# Minibinder substitutions against an S4 RNA-binding domain

The target is an RNA-binding S4 domain-containing protein from Terrabacteria group bacterium ANGP1, possibly just one domain of it.

Target sequence: MRLDKFLQLSRLVRRRTLANRLCQAGRVTLNGRPADPAAAVHPGDIVAVSLVTRRLRARVRSIPTGRAGQEDCVDVLEDRAPE

Starting minibinder: SMSLLERLQEEARAAFLMHLVILTATIETGPKEKVAEVAAFHLSKMRELIAAMERLGADPKKIRKAKKMYRDLKREAEEVIAQ

Folding the sequences together gives this model.
Amino acid sequence: MRLDKFLQLSRLVRRRTLANRLCQAGRVTLNGRPADPAAAVHPGDIVAVSLVTRRLRARVRSIPTGRAGQEDCVDVLEDRAPE
Amino acid sequence: SMSLLERLQEEARAAFLMHLVILTATIETGPKEKVAEVAAFHLSKMRELIAAMERLGADPKKIRKAKKMYRDLKREAEEVIAQ
Repeated sequence: MRLDKFLQLSRLVRRRTLANRLCQAGRVTLNGRPADPAAAVHPGDIVAVSLVTRRLRARVRSIPTGRAGQEDCVDVLEDRAPE
Repeated sequence: SMSLLERLQEEARAAFLMHLVILTATIETGPKEKVAEVAAFHLSKMRELIAAMERLGADPKKIRKAKKMYRDLKREAEEVIAQ
């Protein structure tokens, strides 16, 4: 599954447009490296998102199969406000 | 290692992408009054940064992509403000 779609469906990012733009701005890492919006996501991957107001790290548990958001497809490892 | 010219190109691109992310997040999460307040500033900065990348001789493919991102974001902001 594409990284930008995964970010939306996992509810790590609310809208796919923002997820795509975050990837392009280098604000999303996949296994510690900045990743393109089209990068493939698999179970066990570590996804990190650096928003202006929030920093998230999560491990991929499963790939969503529906069109609705599925928060249980990730294990949240870190969810902090910026300093 | 990057040359000075390449560093200046990447700094302009990074600043462009930051304005893109900020305005996109404002459109998706903020009230339309906030979008109306800040959109012209961020869009103006993005135009200036595209021009800077052109003067610095950045990769034409990157310039074309930045111009498309700018136009799409401008349209999105105008649609929100008009609602």

Every structure and binding effect described here is computed rather than measured.

## Binder helices 1 and 3

With V21E in helix 1, is the binder predicted to become less sticky toward the target?

Result: Yes, less sticky than the starting design, our first baseline. A small hydrophobic side chain becomes a charged one, but neither design can be placed reliably on the target, so no contact explains the drop.

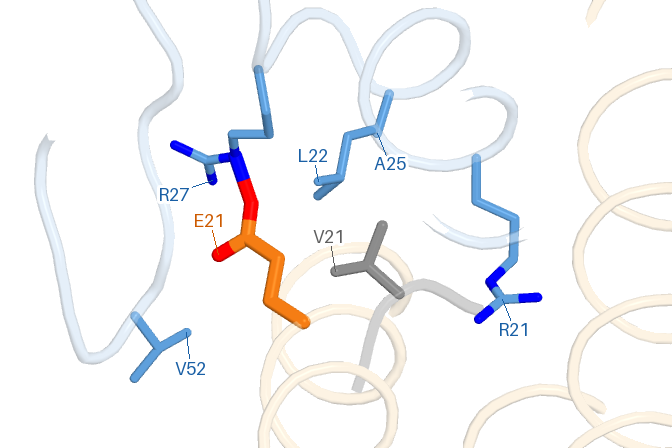
Binder V21E near target R21, L22, A25, R27 and V52; close-ups show the old side chain in gray, the new one in orange and target residues in blue. Each close-up shows one of several predicted models, with close polar atoms joined by dashes; the discussion ignores those that don't recur across predictions.

Is V21A likely to hurt the interaction?

Result: Yes, the prediction is worse. Alanine trims the valine without adding charge, and the way the binder docks is still uncertain.

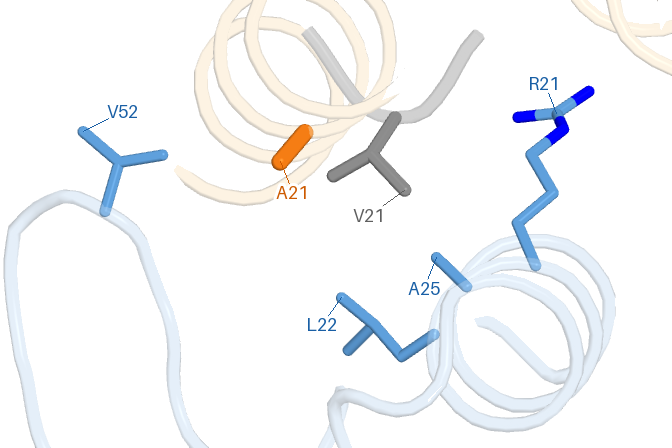
Binder V21A with target R21, L22, A25 and V52.

What is the verdict on L73F, in helix 3?

Result: Unfavourable, with weaker predicted binding. An aromatic ring replaces leucine, but without a dependable model of the complex we cannot say what it meets.

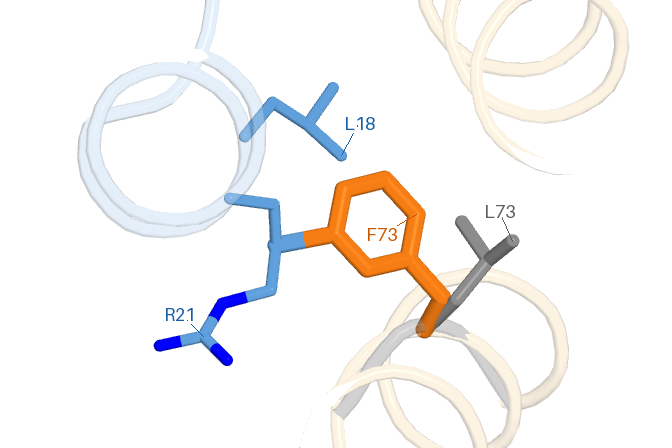
Binder L73F with target L18 and R21, the old binder laid onto the new pose.

Would V21E/L73I be expected to raise or lower binding?

Result: Lower it, most likely. Docking remains unresolved, and since V21E also fares worse alone, this step says little about isoleucine. The starting design is still the baseline.

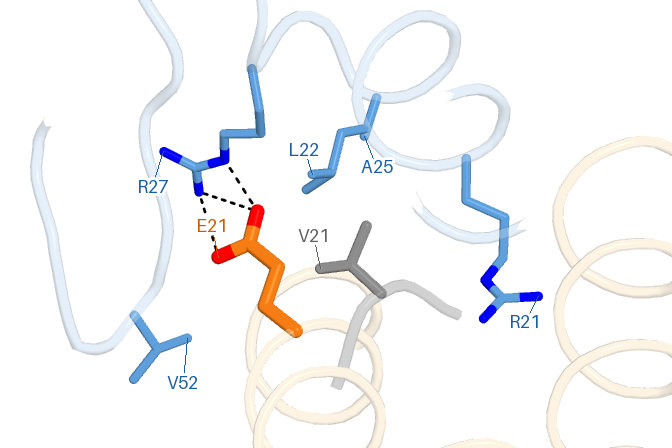
Binder V21E, from the paired substitution, with target R21, L22, A25, R27 and V52.

## The later turns of binder helix 1

Does A25E make the binder less sticky in the model?

Result: No, it becomes stickier, and A25E enters the baseline. For the first time the binder takes a well-defined position. Its E25 lies against target L51 and V52, and hydrogen-bonds to the backbone of V52 and to both the backbone and side chain of T53.

Loops often leave backbone NH groups exposed, and a carboxylate is a good partner for them. Glutamate plausibly anchors the helix to this target loop in a way that alanine's methyl group cannot.

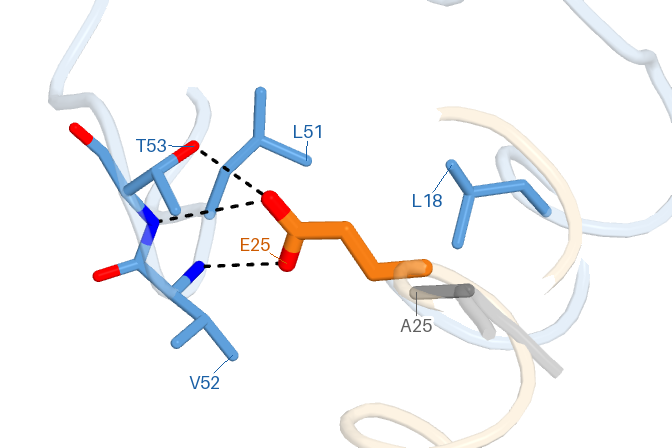
Binder A25E with target L18, L51, V52 and T53.

Is E25L/E28F expected to harm binding?

Result: Yes, severely, and the defined docking is lost. In the baseline, binder E25 holds the target's L51–T53 loop, while binder E28 hydrogen-bonds to the backbone of target R14 and rests against R14, R15 and L18. Neither new side chain can form hydrogen bonds, a likely cause, though we cannot divide the blame between them.

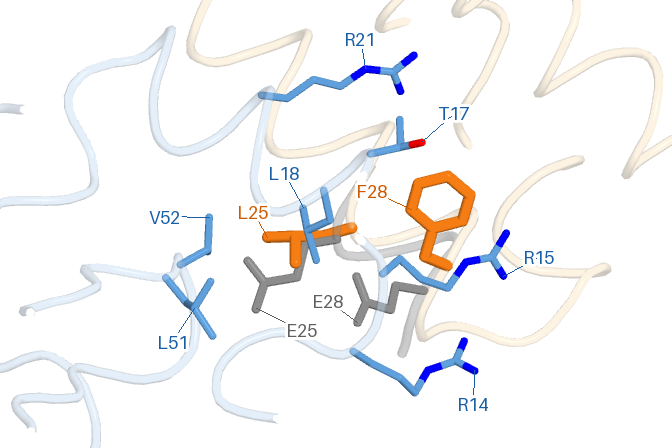
Binder E25L/E28F with target R14, R15, T17, L18, R21, L51 and V52.

How does L20Y fare?

Result: Unfavourably, with weaker predicted binding. Binder L20 leans on target R21; tyrosine keeps that contact, adds a hydrogen bond to it and reaches target A25. Meanwhile binder V21 leaves target L22 and meets R27. The larger ring may shift the helix out of a better fit, so added contacts need not mean improvement.

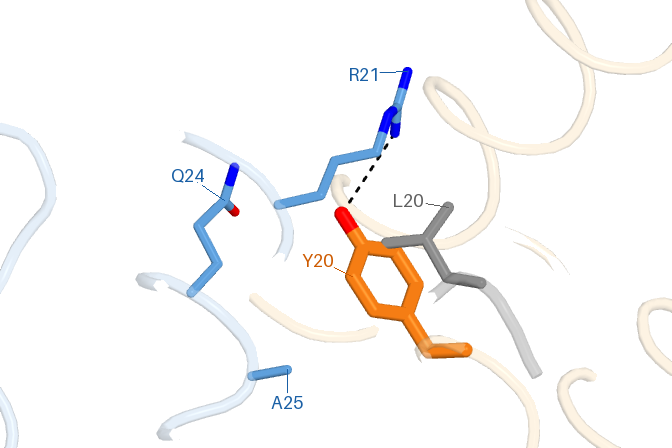
Binder L20Y with target R21, Q24 and A25.

Relative to the baseline, should T24S raise or lower binding?

Result: Raise it, by the prediction, so S24 is kept. Binder T24 presses against target L18 and R21 and hydrogen-bonds to R21. Serine gives up the packing but keeps the hydrogen bond, and binder E76 gains a salt bridge with target R15. Removing threonine's methyl group may let the surfaces settle together while preserving the useful hydroxyl.

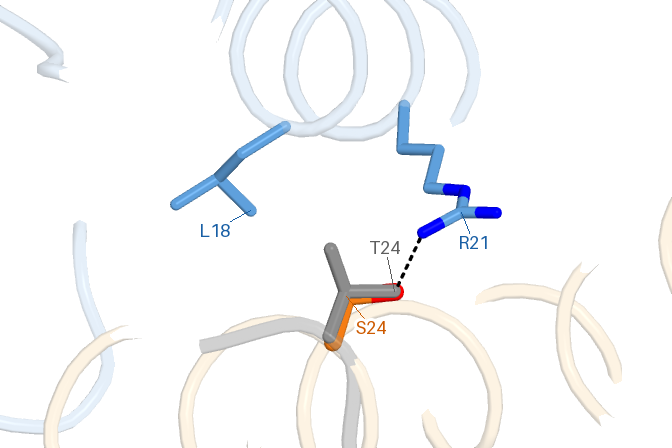
Binder T24S with target L18 and R21.

Is the E28D variant predicted to be less sticky?

Result: No, stickier, and D28 joins the baseline. Binder E28 hydrogen-bonds to the backbone of target R14 and lies along R14, R15 and L18. Aspartate stays against R15 and L18, bonds to R14 through its own backbone, and forms a salt bridge with R15.

The shorter side chain seems to put the same charge in a better place. Elsewhere, binder V21 reaches target R27, and the bond from binder E25 to the target T53 backbone, which comes and goes between models, is present again.

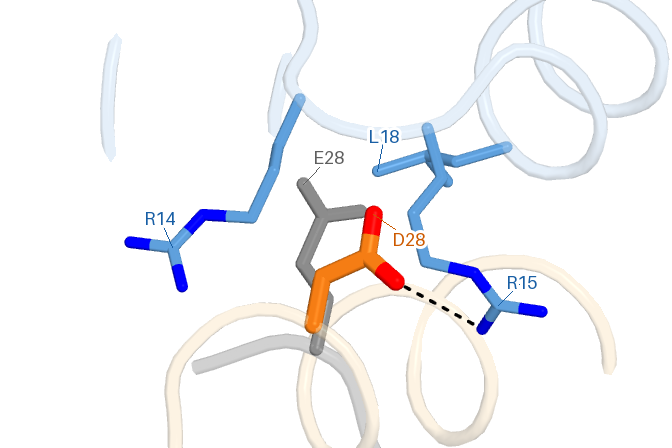
Binder E28D with target R14, R15 and L18.

## Around target R15

Is E76A, in helix 3, likely to hurt the interaction?

Result: Yes, predicted binding falls sharply. Binder E76 forms salt bridges with target R15 and R21, whereas alanine only grazes R21. Binder S24 also loses its hydrogen bond to R21, and binder E25 loses its bond to the T53 backbone while gaining contact with target L18. The glutamate probably both offsets the arginines' charge and holds them in place for helix 1.

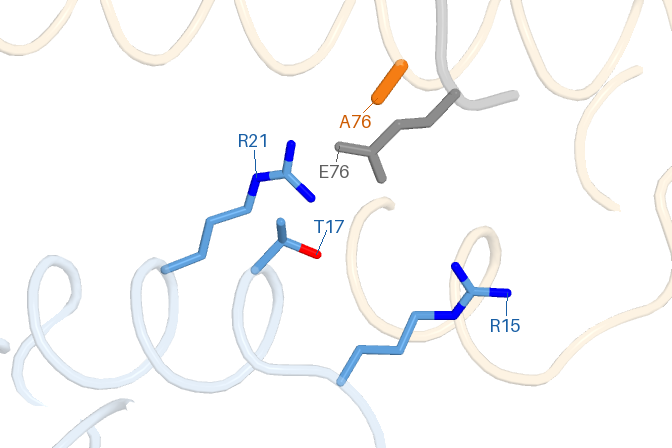
Binder E76A with target R15, T17 and R21.

What do we make of D28P?

Result: Unfavourable; modelled binding weakens. Proline touches target R14 and R15, but gives up aspartate's salt bridge with R15, the hydrogen bond to R14 and the contact with L18. Binder S24 gains a backbone hydrogen bond to target R15 and binder E25 meets target L18, while the links from binder V21 to R27 and from E25 to the T53 backbone disappear. Lost charge is a likely cause, and proline may also distort the helix.

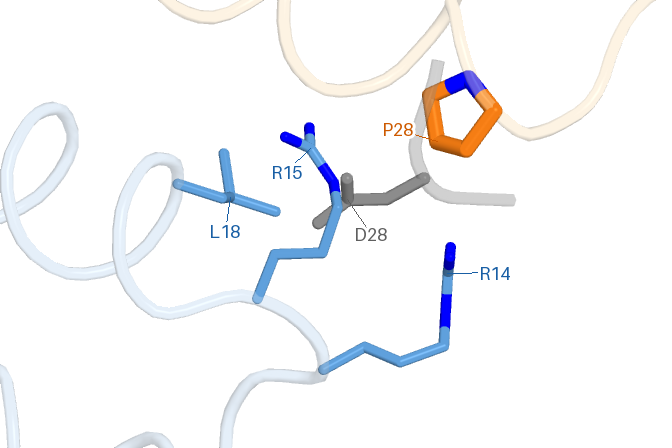
Binder D28P with target R14, R15 and L18.

## Along the target's R21–R27 stretch

Would L17K, in helix 1, be expected to strengthen or weaken binding?

Result: Weaken it, and by a lot. Leucine and lysine both sit against target A25, so the contacts alone do not explain this. One inference is that a positive charge is a poor replacement for leucine beside a nonpolar methyl group, especially on an arginine-rich surface.

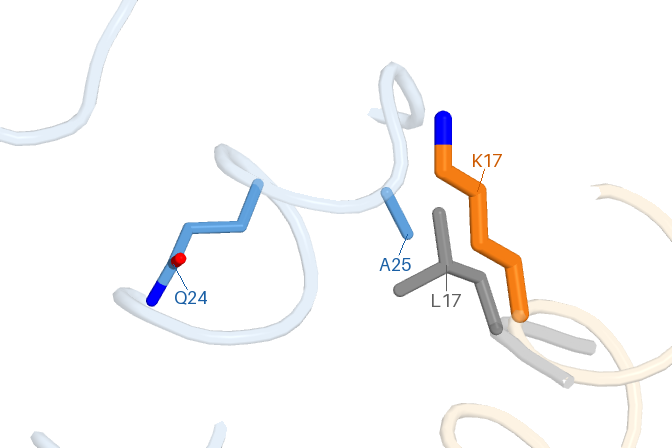
Binder L17K with target Q24 and A25.

With L17G/L20H, does the binder lose stickiness in the model?

Result: Yes, a great deal, and it no longer docks in a defined way. In the baseline, binder L17 covers target A25 and binder L20 lies along target R21. Glycine removes a side chain and tends to loosen helices, while histidine is more polar than leucine. Losing hydrophobic surface could explain the result, but neither substitution is isolated.

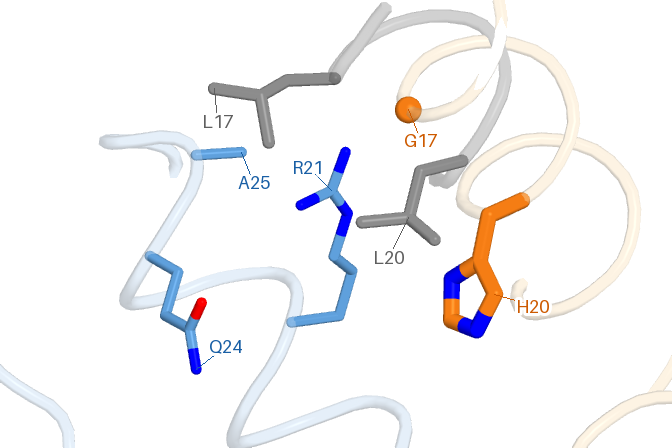
Binder L17G/L20H with target R21, Q24 and A25.

Is E11R/L73V likely to damage the interaction?

Result: No, it is predicted to help, and both substitutions enter the baseline. Binder position 11, in helix 1, has no consistent target contact with either residue. V73 rests against target R21 just as leucine does, and binder V21 loses touch with target R27.

These contacts do not account for the gain, and neither substitution can claim it alone. A smaller residue might suit the space beside R21, but the earlier phenylalanine and isoleucine variants, with their uncertain docking, offer little test of that idea.

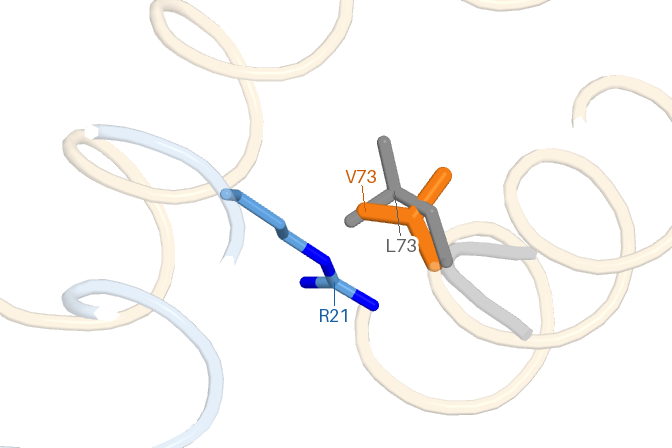
Binder L73V with target R21.

What is the verdict on M18R, in helix 1?

Result: Neutral, with predicted binding about the same, so the baseline keeps M18. Methionine and arginine each only brush target R27, and a new contact between binder I22 and target V52 brings no clear benefit. This position is probably peripheral enough to tolerate a positive charge.

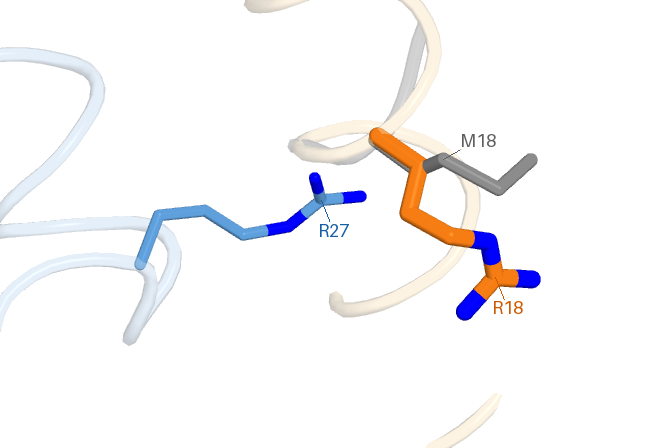
Binder M18R with target R27.

## Binder helices 2 and 3

Should A36R, in helix 2, raise or lower predicted binding?

Result: Neither; it stays about level, and the substitution is not kept. Even arginine's long side chain finds no lasting partner on the target from here.

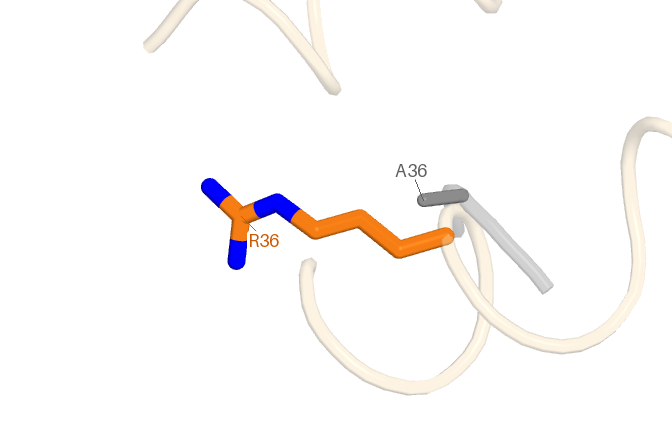
Binder A36R, with no target residue near enough to draw.

Does A51E, also in helix 2, make the modelled binder less sticky?

Result: No, about equally sticky, and the baseline stands. Neither residue engages the target consistently, which suggests that negative charge helps only where it has a partner.

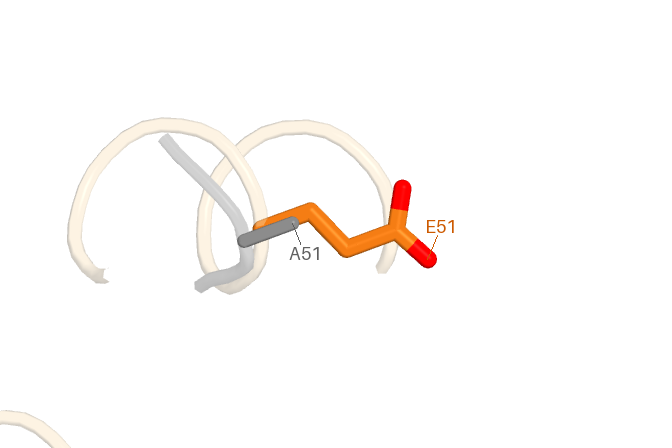
Binder A51E, with no target residue within drawing range.

Is A36R/L49A expected to hurt the interaction?

Result: No, it probably stays much the same, and the pair is left out. Both helix 2 positions lack stable target contacts before and after. Shrinking a leucine could affect the binder's own fold, but no cost appears in predicted binding.

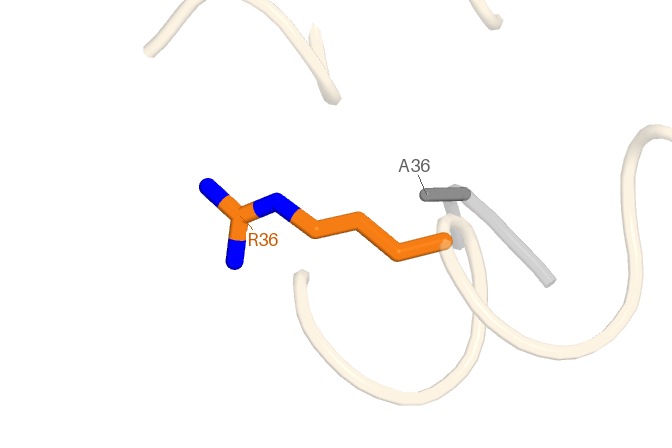
Binder A36R, from the paired substitution, with no target residue close enough to show.

And the verdict on K68R, in helix 3?

Result: Neutral; predicted binding is essentially unchanged, and K68 stays. The positive charge is conserved, and neither side chain holds on to the target. Binder I22 again meets target V52 without a clear gain.

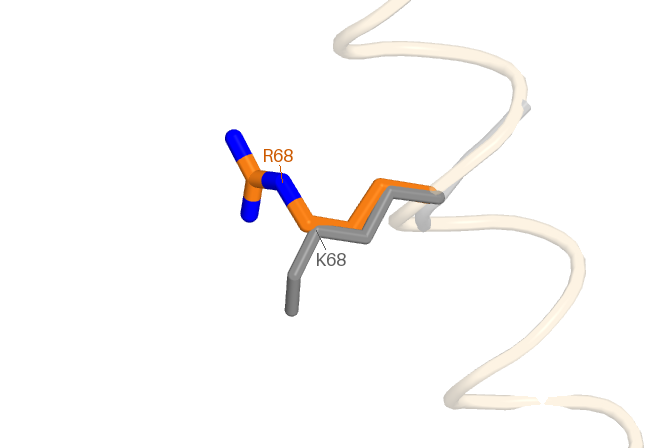
Binder K68R, with no target residue near enough to draw.

## The interface as a whole

The best design carries E11R/T24S/A25E/E28D/L73V. It docks in a well-defined way and is predicted to bind far better than the start.

Final minibinder: SMSLLERLQERARAAFLMHLVILSETIDTGPKEKVAEVAAFHLSKMRELIAAMERLGADPKKIRKAKKMYRDVKREAEEVIAQ

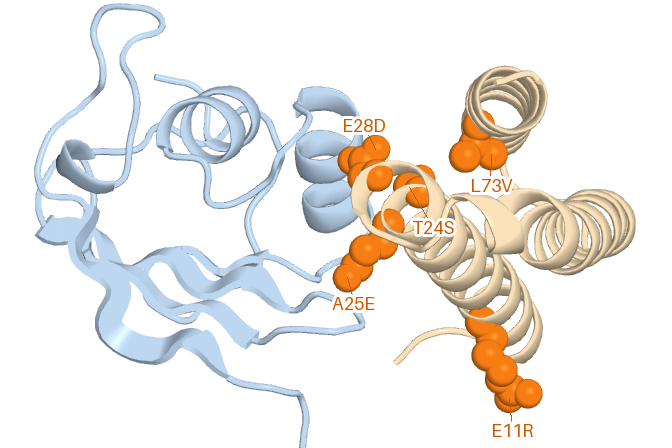
The whole final complex, with the target in pale blue, the binder in pale orange and side chains that differ from the start as orange spheres.

So what does this target want from a binder? The predictions favour well-placed acidic side chains: binder E25 to hydrogen-bond with target V52 and T53, the shorter D28 to pair with target R15, and E76 to bridge target R15 and R21. At binder position 24 they favour serine, a small hydroxyl-bearing partner for target R21.

Alongside these polar contacts, the preferred design has aliphatic side chains. Binder L17 meets target A25, L20 meets R21, and V21 meets R21 and L22. From helix 3, V73 lies against target R21 and M69 against Q24, although V73's own contribution is unresolved and M69 is untested.

The predictions argue against removing the interface acids, or placing lysine at binder position 17, tyrosine at 20 or proline at 28. They also disfavour replacing L17 and L20 together with glycine and histidine. The substitutions tried at binder positions 18, 36, 49, 51 and 68 matter little, so the modelled gains lie mainly in matching charge and side-chain size to the target's arginines and its L51–T53 loop.